Client: What is the target?

Consultant: Cmr5, a bacterial protein of the type III-B CRISPR system. Its sequence is MSRSLDQEASAFAWGRVQQQNGGNPGDEYVSIAKAAPSMIMSNGLMQTLAFYQAKGKPIRADITTWLGHRMGKELPAGNGKGADQNVAMGKGEDFRIVMSFLQNASSEQYMRATEEALTVLKWIRHFAAALKKGG

Client: And the site? My starting 90-residue minibinder is DFDDDELDEMARKIIKELEKENGDFSPKSRRYLFRFLRRAFESFERMAKQTGEEVDPEDLFLAGYIYLDPGWPKIKKILRRLADDDDDDD

Modelled complex:
């Protein structure tokens, strides 16, 4: 029996949260993970990702990496970027690629990306809360 | 929190930085960018309040670029069209 989307999301989330469990960041990470779905529903996926990027929140990478896994064929290739766009960002290519995709996405693609993000965040939130218990 | 004058000043600073790389923008282009950046700053501050985060000037500067970047090809096309007065209609 092949994995369902939910099973894939939970496995991915478990791996990400396990890698982020260094003890202390658990409190902040858990708090952010609890708020993230509401942030996306209230402000939109692009705006929420931009906010997390600007504030340097690790959950941004969790979301954009997941979107890369789920929608990779639809993402633009990472080559040929304008150098001036890297000056202020200075960060991972996955963020810039996902944001460019979202900016140009059809309504259907944007909604699907949002659903993918919410699905993985459901599991990230649950696992983060469970693992923080040891803190 | 930033008052309107501080947000306005930051937006103007970002527009000036963009002009260094893109040439002077027309008045309509500057107003378009200004409104875009003001909305981005207000959205950023709203999210910061929602999460209990503080906002400093560096955050606003980064937010401005982060919000512009995904739409920059479309925005640049609009600005170029406005700047392309190629036809002062002589």
């Amino acid at each position: 029996m092949s994995r369902s989307l939910d099973q894939e999301a939970s496995a991915f989330a478990w791996g990400r949260v396990q890698q982020q469990n260094g003890g202390n960041p658990g409190d902040e990470y858990v708090s952010i993970a609890k708020a993230a779905p509401s942030m996306i529903m209230s402000n939109g996926l692009m705006q929420t990702l931009a906010f997390y990027q600007a504030k340097g929140k690790p959950i941004r990478a969790d979301i954009t990496t997941w979107l890369g896994h789920r929608m990779g064929k639809e993402l633009p290739a990472g080559n040929g970027k304008g150098a001036d766009q890297n000056v202020a960002m200075g960060k991972g290519e996955d963020f810039r690629i996902v944001m460019s995709f979202l900016q140009n996405a059809s309504s259907e693609q944007y909604m699907r990306a949002t659903e993918e993000a919410l699905t993985v965040l459901k599991w990230i939130r649950h696992f983060a809360a469970a693992l923080k218990k040891g803190g | 929190d930033f008052d309107d004058d501080e947000l306005d000043e930051m937006a103007r600073k970002i527009i000036k930085e963009l002009e260094k790389e893109n040439g002077d923008f027309s008045p309509k282009s500057r107003r378009y960018l200004f409104r875009f950046l003001r909305r981005a700053f207000e959205s950023f501050e709203r999210m910061a309040k929602q999460t209990g985060e503080e906002v400093d000037p560096e955050d606003l500067f980064l937010a401005g670029y982060i919000y512009l970047d995904p739409g920059w090809p479309k925005i640049k096309k609009i600005l170029r069209r406005l700047a392309d007065d190629d036809d002062d209609d002589d």

Consultant: A mostly helical surface, with hydrophobic Met39, Phe51, Phe95 and Met99 among polar and charged residues. Every structure and binding outcome here is computed, not measured.

Client: Is the mutation R31E expected to increase affinity?

Consultant: No change is expected. In binder helix 2, neither Arg31 nor Glu31 holds a steady target contact, which probably explains why reversing the charge matters little.

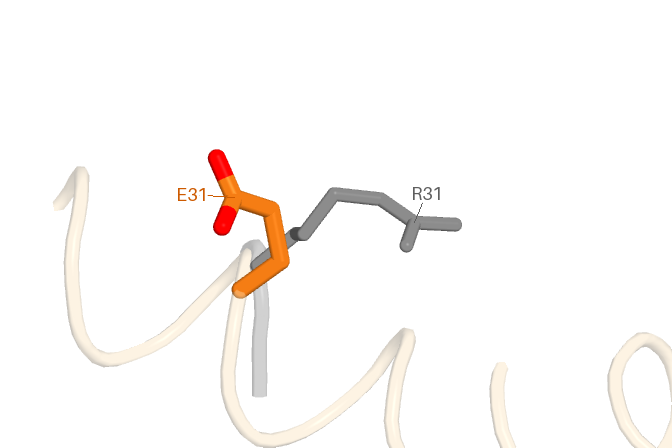
R31E, with no target residue near enough to draw; close-ups show old side chains gray, new ones orange and target residues blue. These views use one predicted model apiece and draw its polar contacts as dashes; the text goes by what most predictions agree on, which may be fewer bonds.

Client: How does F44N with E53N compare with the current lead?

Consultant: It falls far short in predicted affinity. Binder Phe44, in helix 2, rests against target Phe51, Ala54 and Lys55, while loop residue Glu53 forms a salt bridge with target Lys57. The variant has no reliable placement, perhaps because both ring and charge are gone.

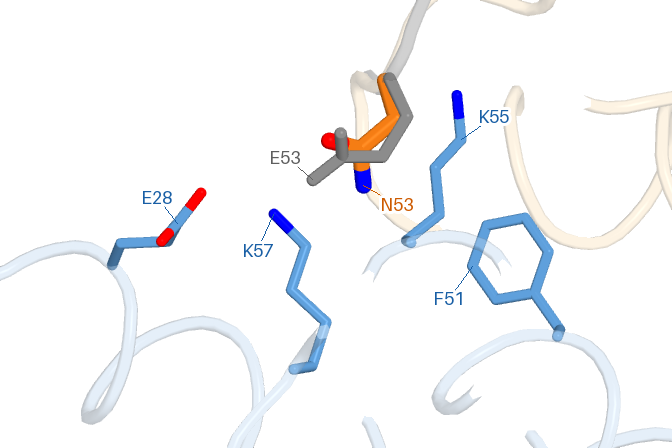
E53N beside target Glu28, Phe51, Lys55 and Lys57.

Client: Claim: E53D and the current lead bind about equally. True or false?

Consultant: False; it is predicted to bind better and becomes the current lead. The shorter acid keeps target Lys55 and the Lys57 salt bridge, still near the like-charged Glu28. It leaves target Phe51, which binder Thr51 now touches. Binder Gln50 loses its contacts, but Glu21 escapes a possible repulsion from target Asp84, so the cause of the gain is uncertain.

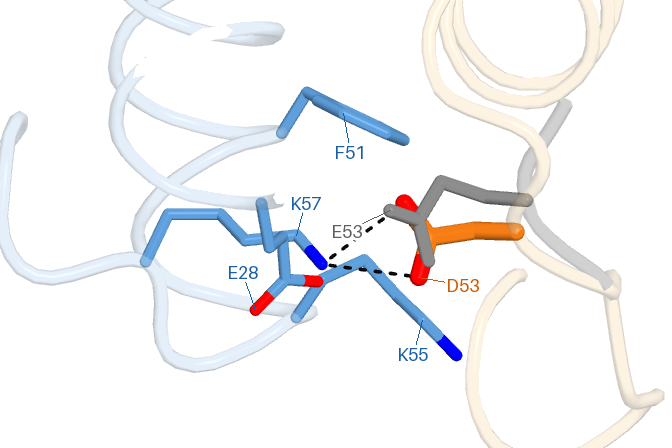
E53D with target Glu28, Phe51, Lys55 and Lys57.

Client: Could F44V with K74Y weaken the interaction?

Consultant: Yes, weakening is predicted. The smaller Val44 reaches only target Phe51, and binder Asp59 stops packing against target Lys55. In binder helix 3, Tyr74 loses the hydrogen bond Lys74 made to target Gln103's backbone. Either mutation could be responsible.

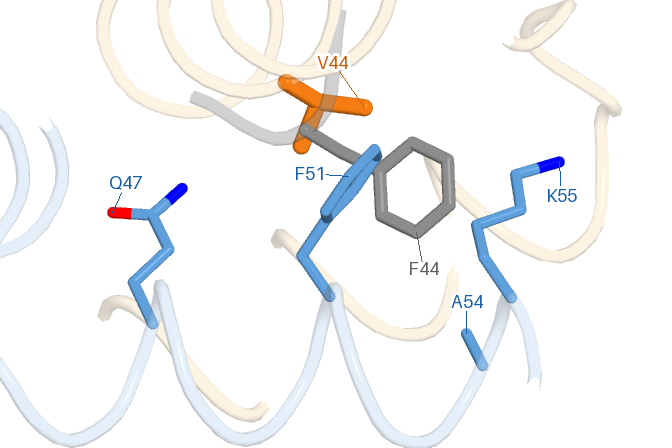
F44V among target Gln47, Phe51, Ala54 and Lys55.

Client: Does A48P with K74E make a better or worse binder?

Consultant: A far worse one in the predictions, with no dependable docking. Binder Ala48 touches target Phe51 from helix 2, which proline could distort. Glutamate also cannot donate Lys74's hydrogen bond to target Gln103.

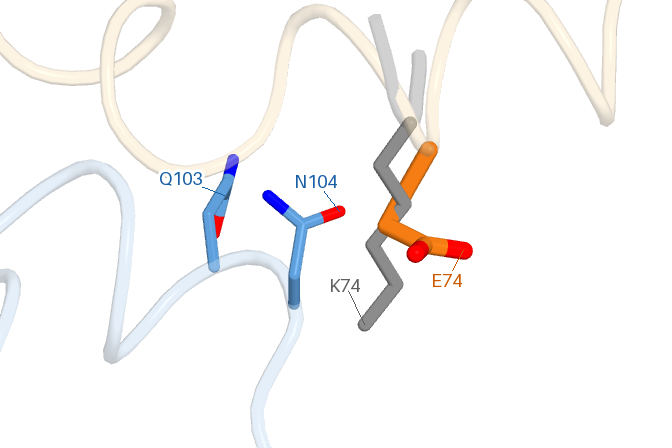
K74E overlaid on the earlier design's pose, near target Gln103 and Asn104.

Client: Is F44Y with D53G expected to increase affinity?

Consultant: No; a large decrease is expected, and the binder's position becomes uncertain. Tyrosine adds a hydroxyl to the ring lying against target Phe51, while glycine removes the charge paired with target Lys57 and may loosen the loop. Their effects cannot be separated.

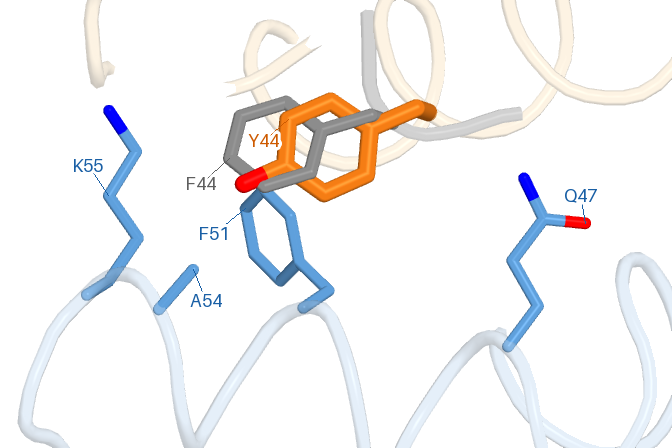
F44Y beside target Gln47, Phe51, Ala54 and Lys55.

Client: How does A40L with R46M compare with the current lead?

Consultant: Its predicted binding falls far short, with no convincing complex. Both sit in binder helix 2. Ala40 has no steady target contact, though leucine might crowd its surroundings; methionine cannot replace Arg46's hydrogen bond to target Asn43.

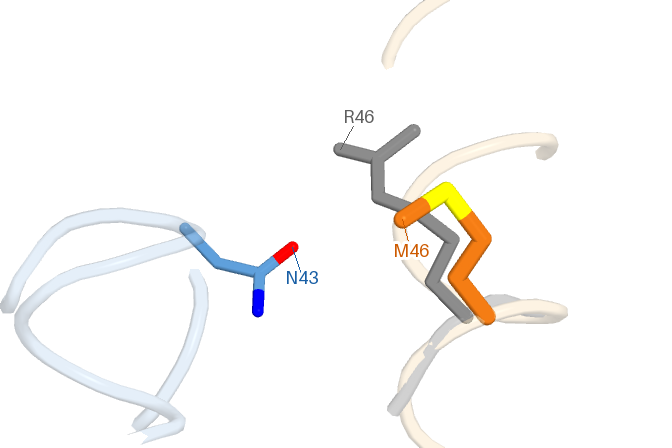
R46M near target Asn43.

Client: Claim: A40T with T51L binds about as well as the current lead. True or false?

Consultant: False; it is predicted to bind worse. Binder Thr40 only grazes target Gln47. Leu51, in helix 2, keeps threonine's contacts with target Met39 and Phe51 and adds Ile32. Despite other gains, binder Phe44 and Asp59 stop packing against target Lys55, so the added bulk may shift the fit.

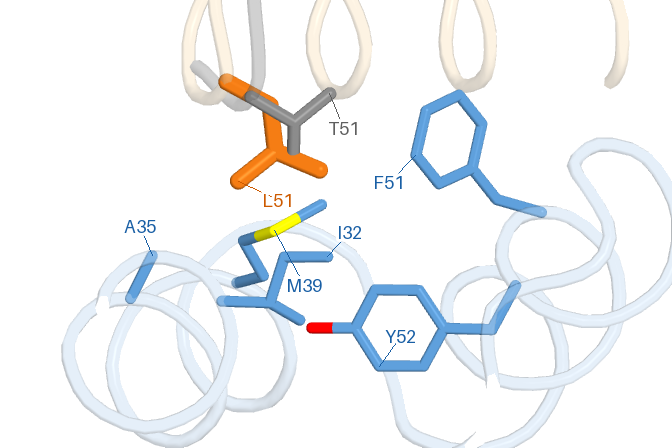
T51L among target Ile32, Ala35, Met39, Phe51 and Tyr52.

Client: Could F44H with I66A weaken the interaction?

Consultant: Unlikely; it is predicted to strengthen it greatly, and both mutations enter the current lead. Binder His44 keeps a ring against target Phe51 and Lys55. Ala66, in helix 3, retains target Ala50 and Phe95. Both give up target Ala54, while binder Gln50 regains target Met39 and Asn43, and Asp53 reaches Phe51. Smaller side chains may let the helices settle better, though neither mutation can be credited alone.

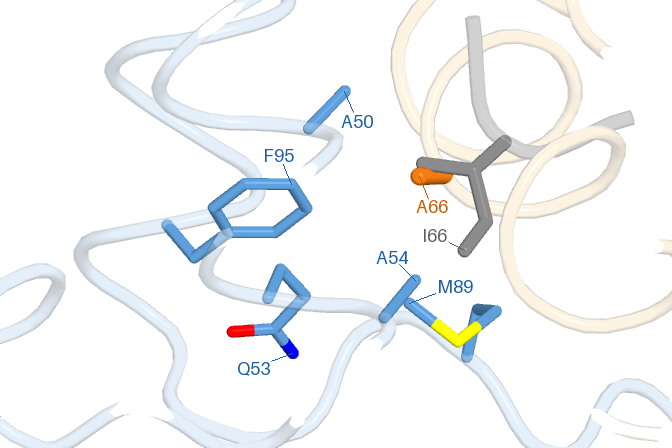
I66A facing target Ala50, Gln53, Ala54, Met89 and Phe95.

Client: Does Q50M make a better or worse binder?

Consultant: Neither; predicted binding stays comparable, and the current lead stands. This helix 2 position still touches target Met39 but loses its hydrogen bond to Asn43, suggesting that the bond is dispensable or offset by hydrophobic packing.

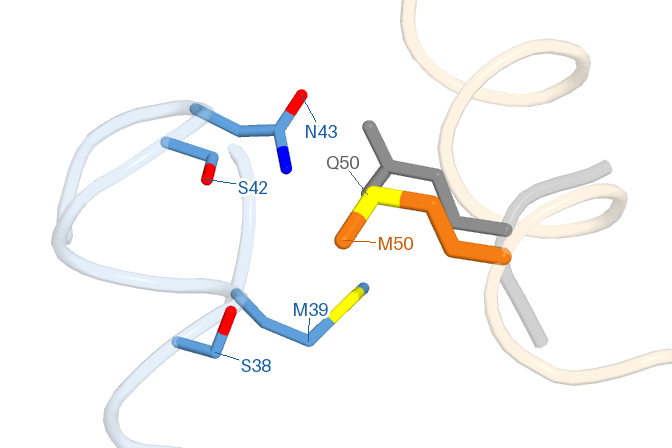
Q50M near target Ser38, Met39, Ser42 and Asn43.

Client: Is A48K with L62F expected to increase affinity?

Consultant: No; a large decrease is expected, without a trustworthy binding arrangement. Binder Ala48 meets target Phe51, and Leu62, in helix 3, meets target Ala54. Both replacements are bulkier and may not fit, and lysine also brings charge to a hydrophobic contact.

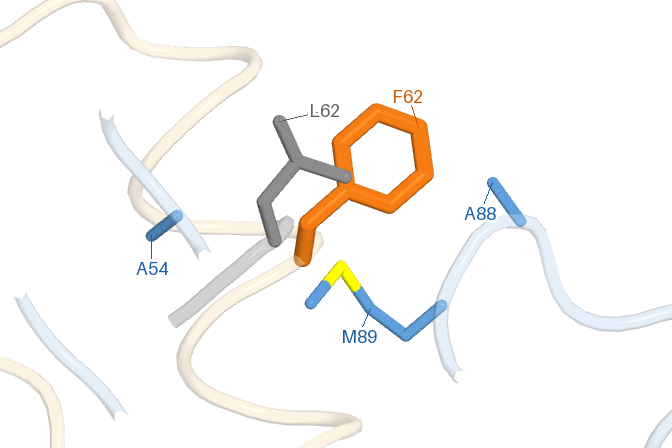
L62F overlaid on the earlier design's pose, by target Ala54, Ala88 and Met89.

Client: How does R46Y with P70A compare with the current lead?

Consultant: It falls far short in the predictions and finds no reliable placement. Tyrosine replaces the binder arginine bonded to target Asn43. Pro70, in helix 3, lies against target Arg96 and Met99; alanine may sacrifice that packing and proline's backbone constraint.

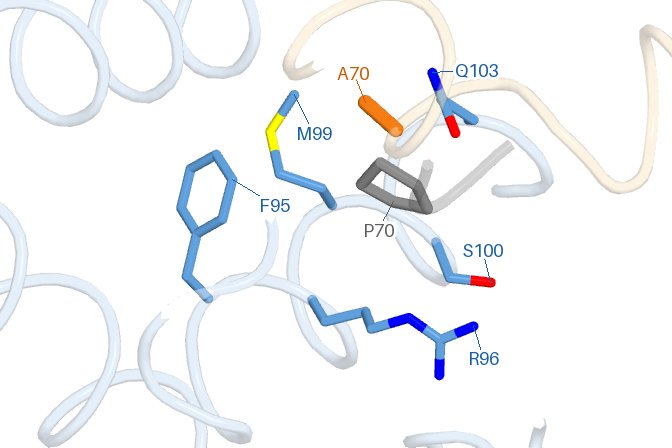
P70A overlaid on the earlier design's pose, with target Phe95, Arg96 and Met99.

Client: Claim: L62V with A66W binds about as well as the current lead. True or false?

Consultant: False; it is predicted to bind far worse, with its docking unresolved. Valine may fall short of target Ala54, while tryptophan probably overfills the space binder Ala66 occupies against target Ala50 and Phe95.

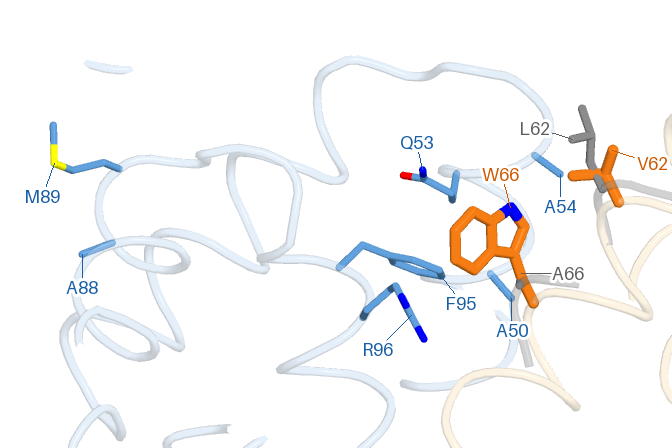
A66W and L62V among target Ala50, Ala54, Met89 and Phe95.

Client: Could Y67I weaken the interaction?

Consultant: Yes, it likely weakens predicted binding. In binder helix 3, Tyr67 spans target Gln47, Ala50 and Met99. Isoleucine keeps Ala50 and the backbone hydrogen bond to target Gln103, but loses the other two, and binder Asp53 leaves target Phe51. The broad ring seems to provide useful reach.

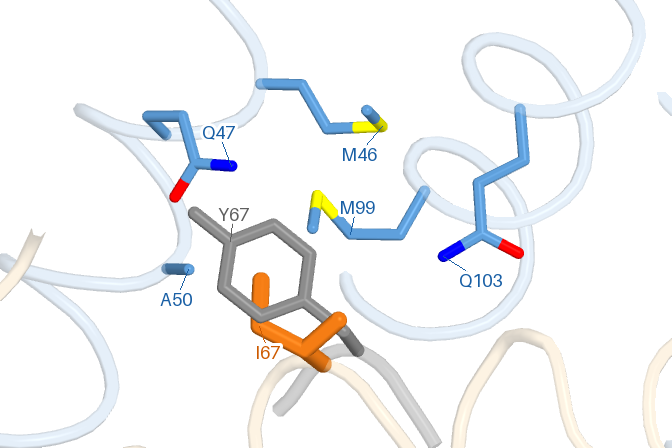
Y67I with target Gln47, Ala50, Met99 and Gln103.

Client: Does A66M make a better or worse binder?

Consultant: A far worse one, by prediction. Binder Met66 adds target Gln53 and Ala54 to alanine's Ala50 and Phe95. More contact need not mean a better fit: together with the isoleucine and tryptophan variants, this suggests there is little room here.

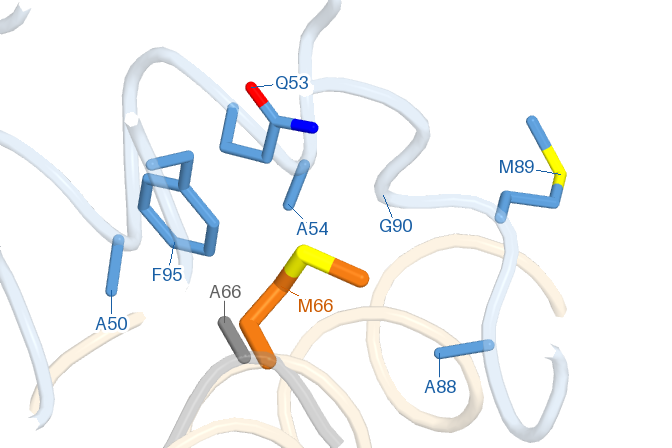
A66M among target Ala50, Gln53, Ala54 and Phe95.

Client: Is R46E expected to increase affinity?

Consultant: No change is expected, so the current lead stays. Binder Glu46 loses the hydrogen bond to target Asn43 and has no steady contact. That bond therefore seems dispensable, and the earlier drops with Met46 and Tyr46 may reflect their partner mutations or their hydrophobicity.

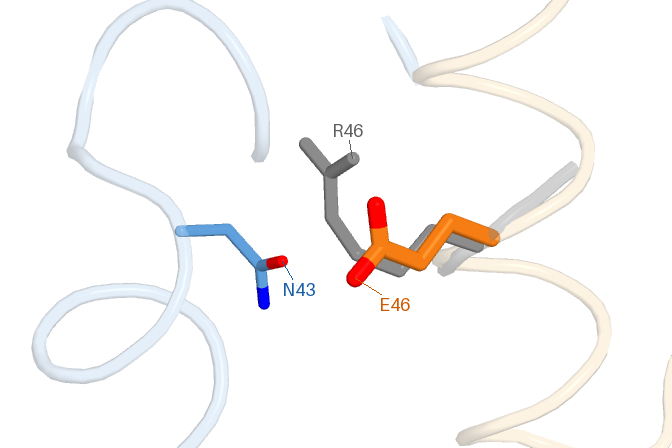
R46E near target Asn43.

Client: Which design is best overall?

Consultant: The one carrying E53D, F44H and I66A, with a confidently modelled interface and predicted binding far better than the start. Its sequence is DFDDDELDEMARKIIKELEKENGDFSPKSRRYLFRFLRRAFESHERMAKQTGDEVDPEDLFLAGYAYLDPGWPKIKKILRRLADDDDDDD

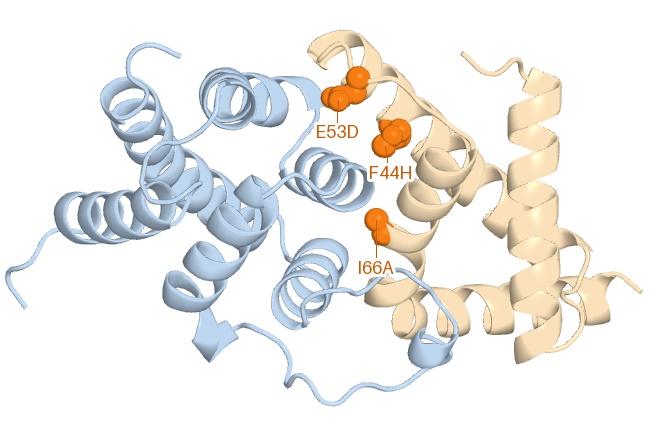
The final complex, target pale blue and binder pale orange, with side chains changed from the start as orange spheres.

Client: What does this target want from a binder?

Consultant: The predictions favor close packing around target Phe51, supplied by binder His44, Met47, Ala48 and Thr51, with acidic Asp53, Asp59 and Asp69 pairing with target Lys57, Lys55 and Arg96. Along binder helix 3, they favor a small residue at 66 and a broad aromatic at 67, the two clearest single-step lessons. Keeping Leu62, Pro70 and Lys74 looks prudent, though each was changed only alongside another mutation. Binder positions 31, 46 and 50 tolerate some substitution.

Above all, the predictions argue against bulk at 66 and losing the ring at 67. Less certainly, they discourage removing the acid at 53, losing the ring at 44, or placing proline or lysine at 48.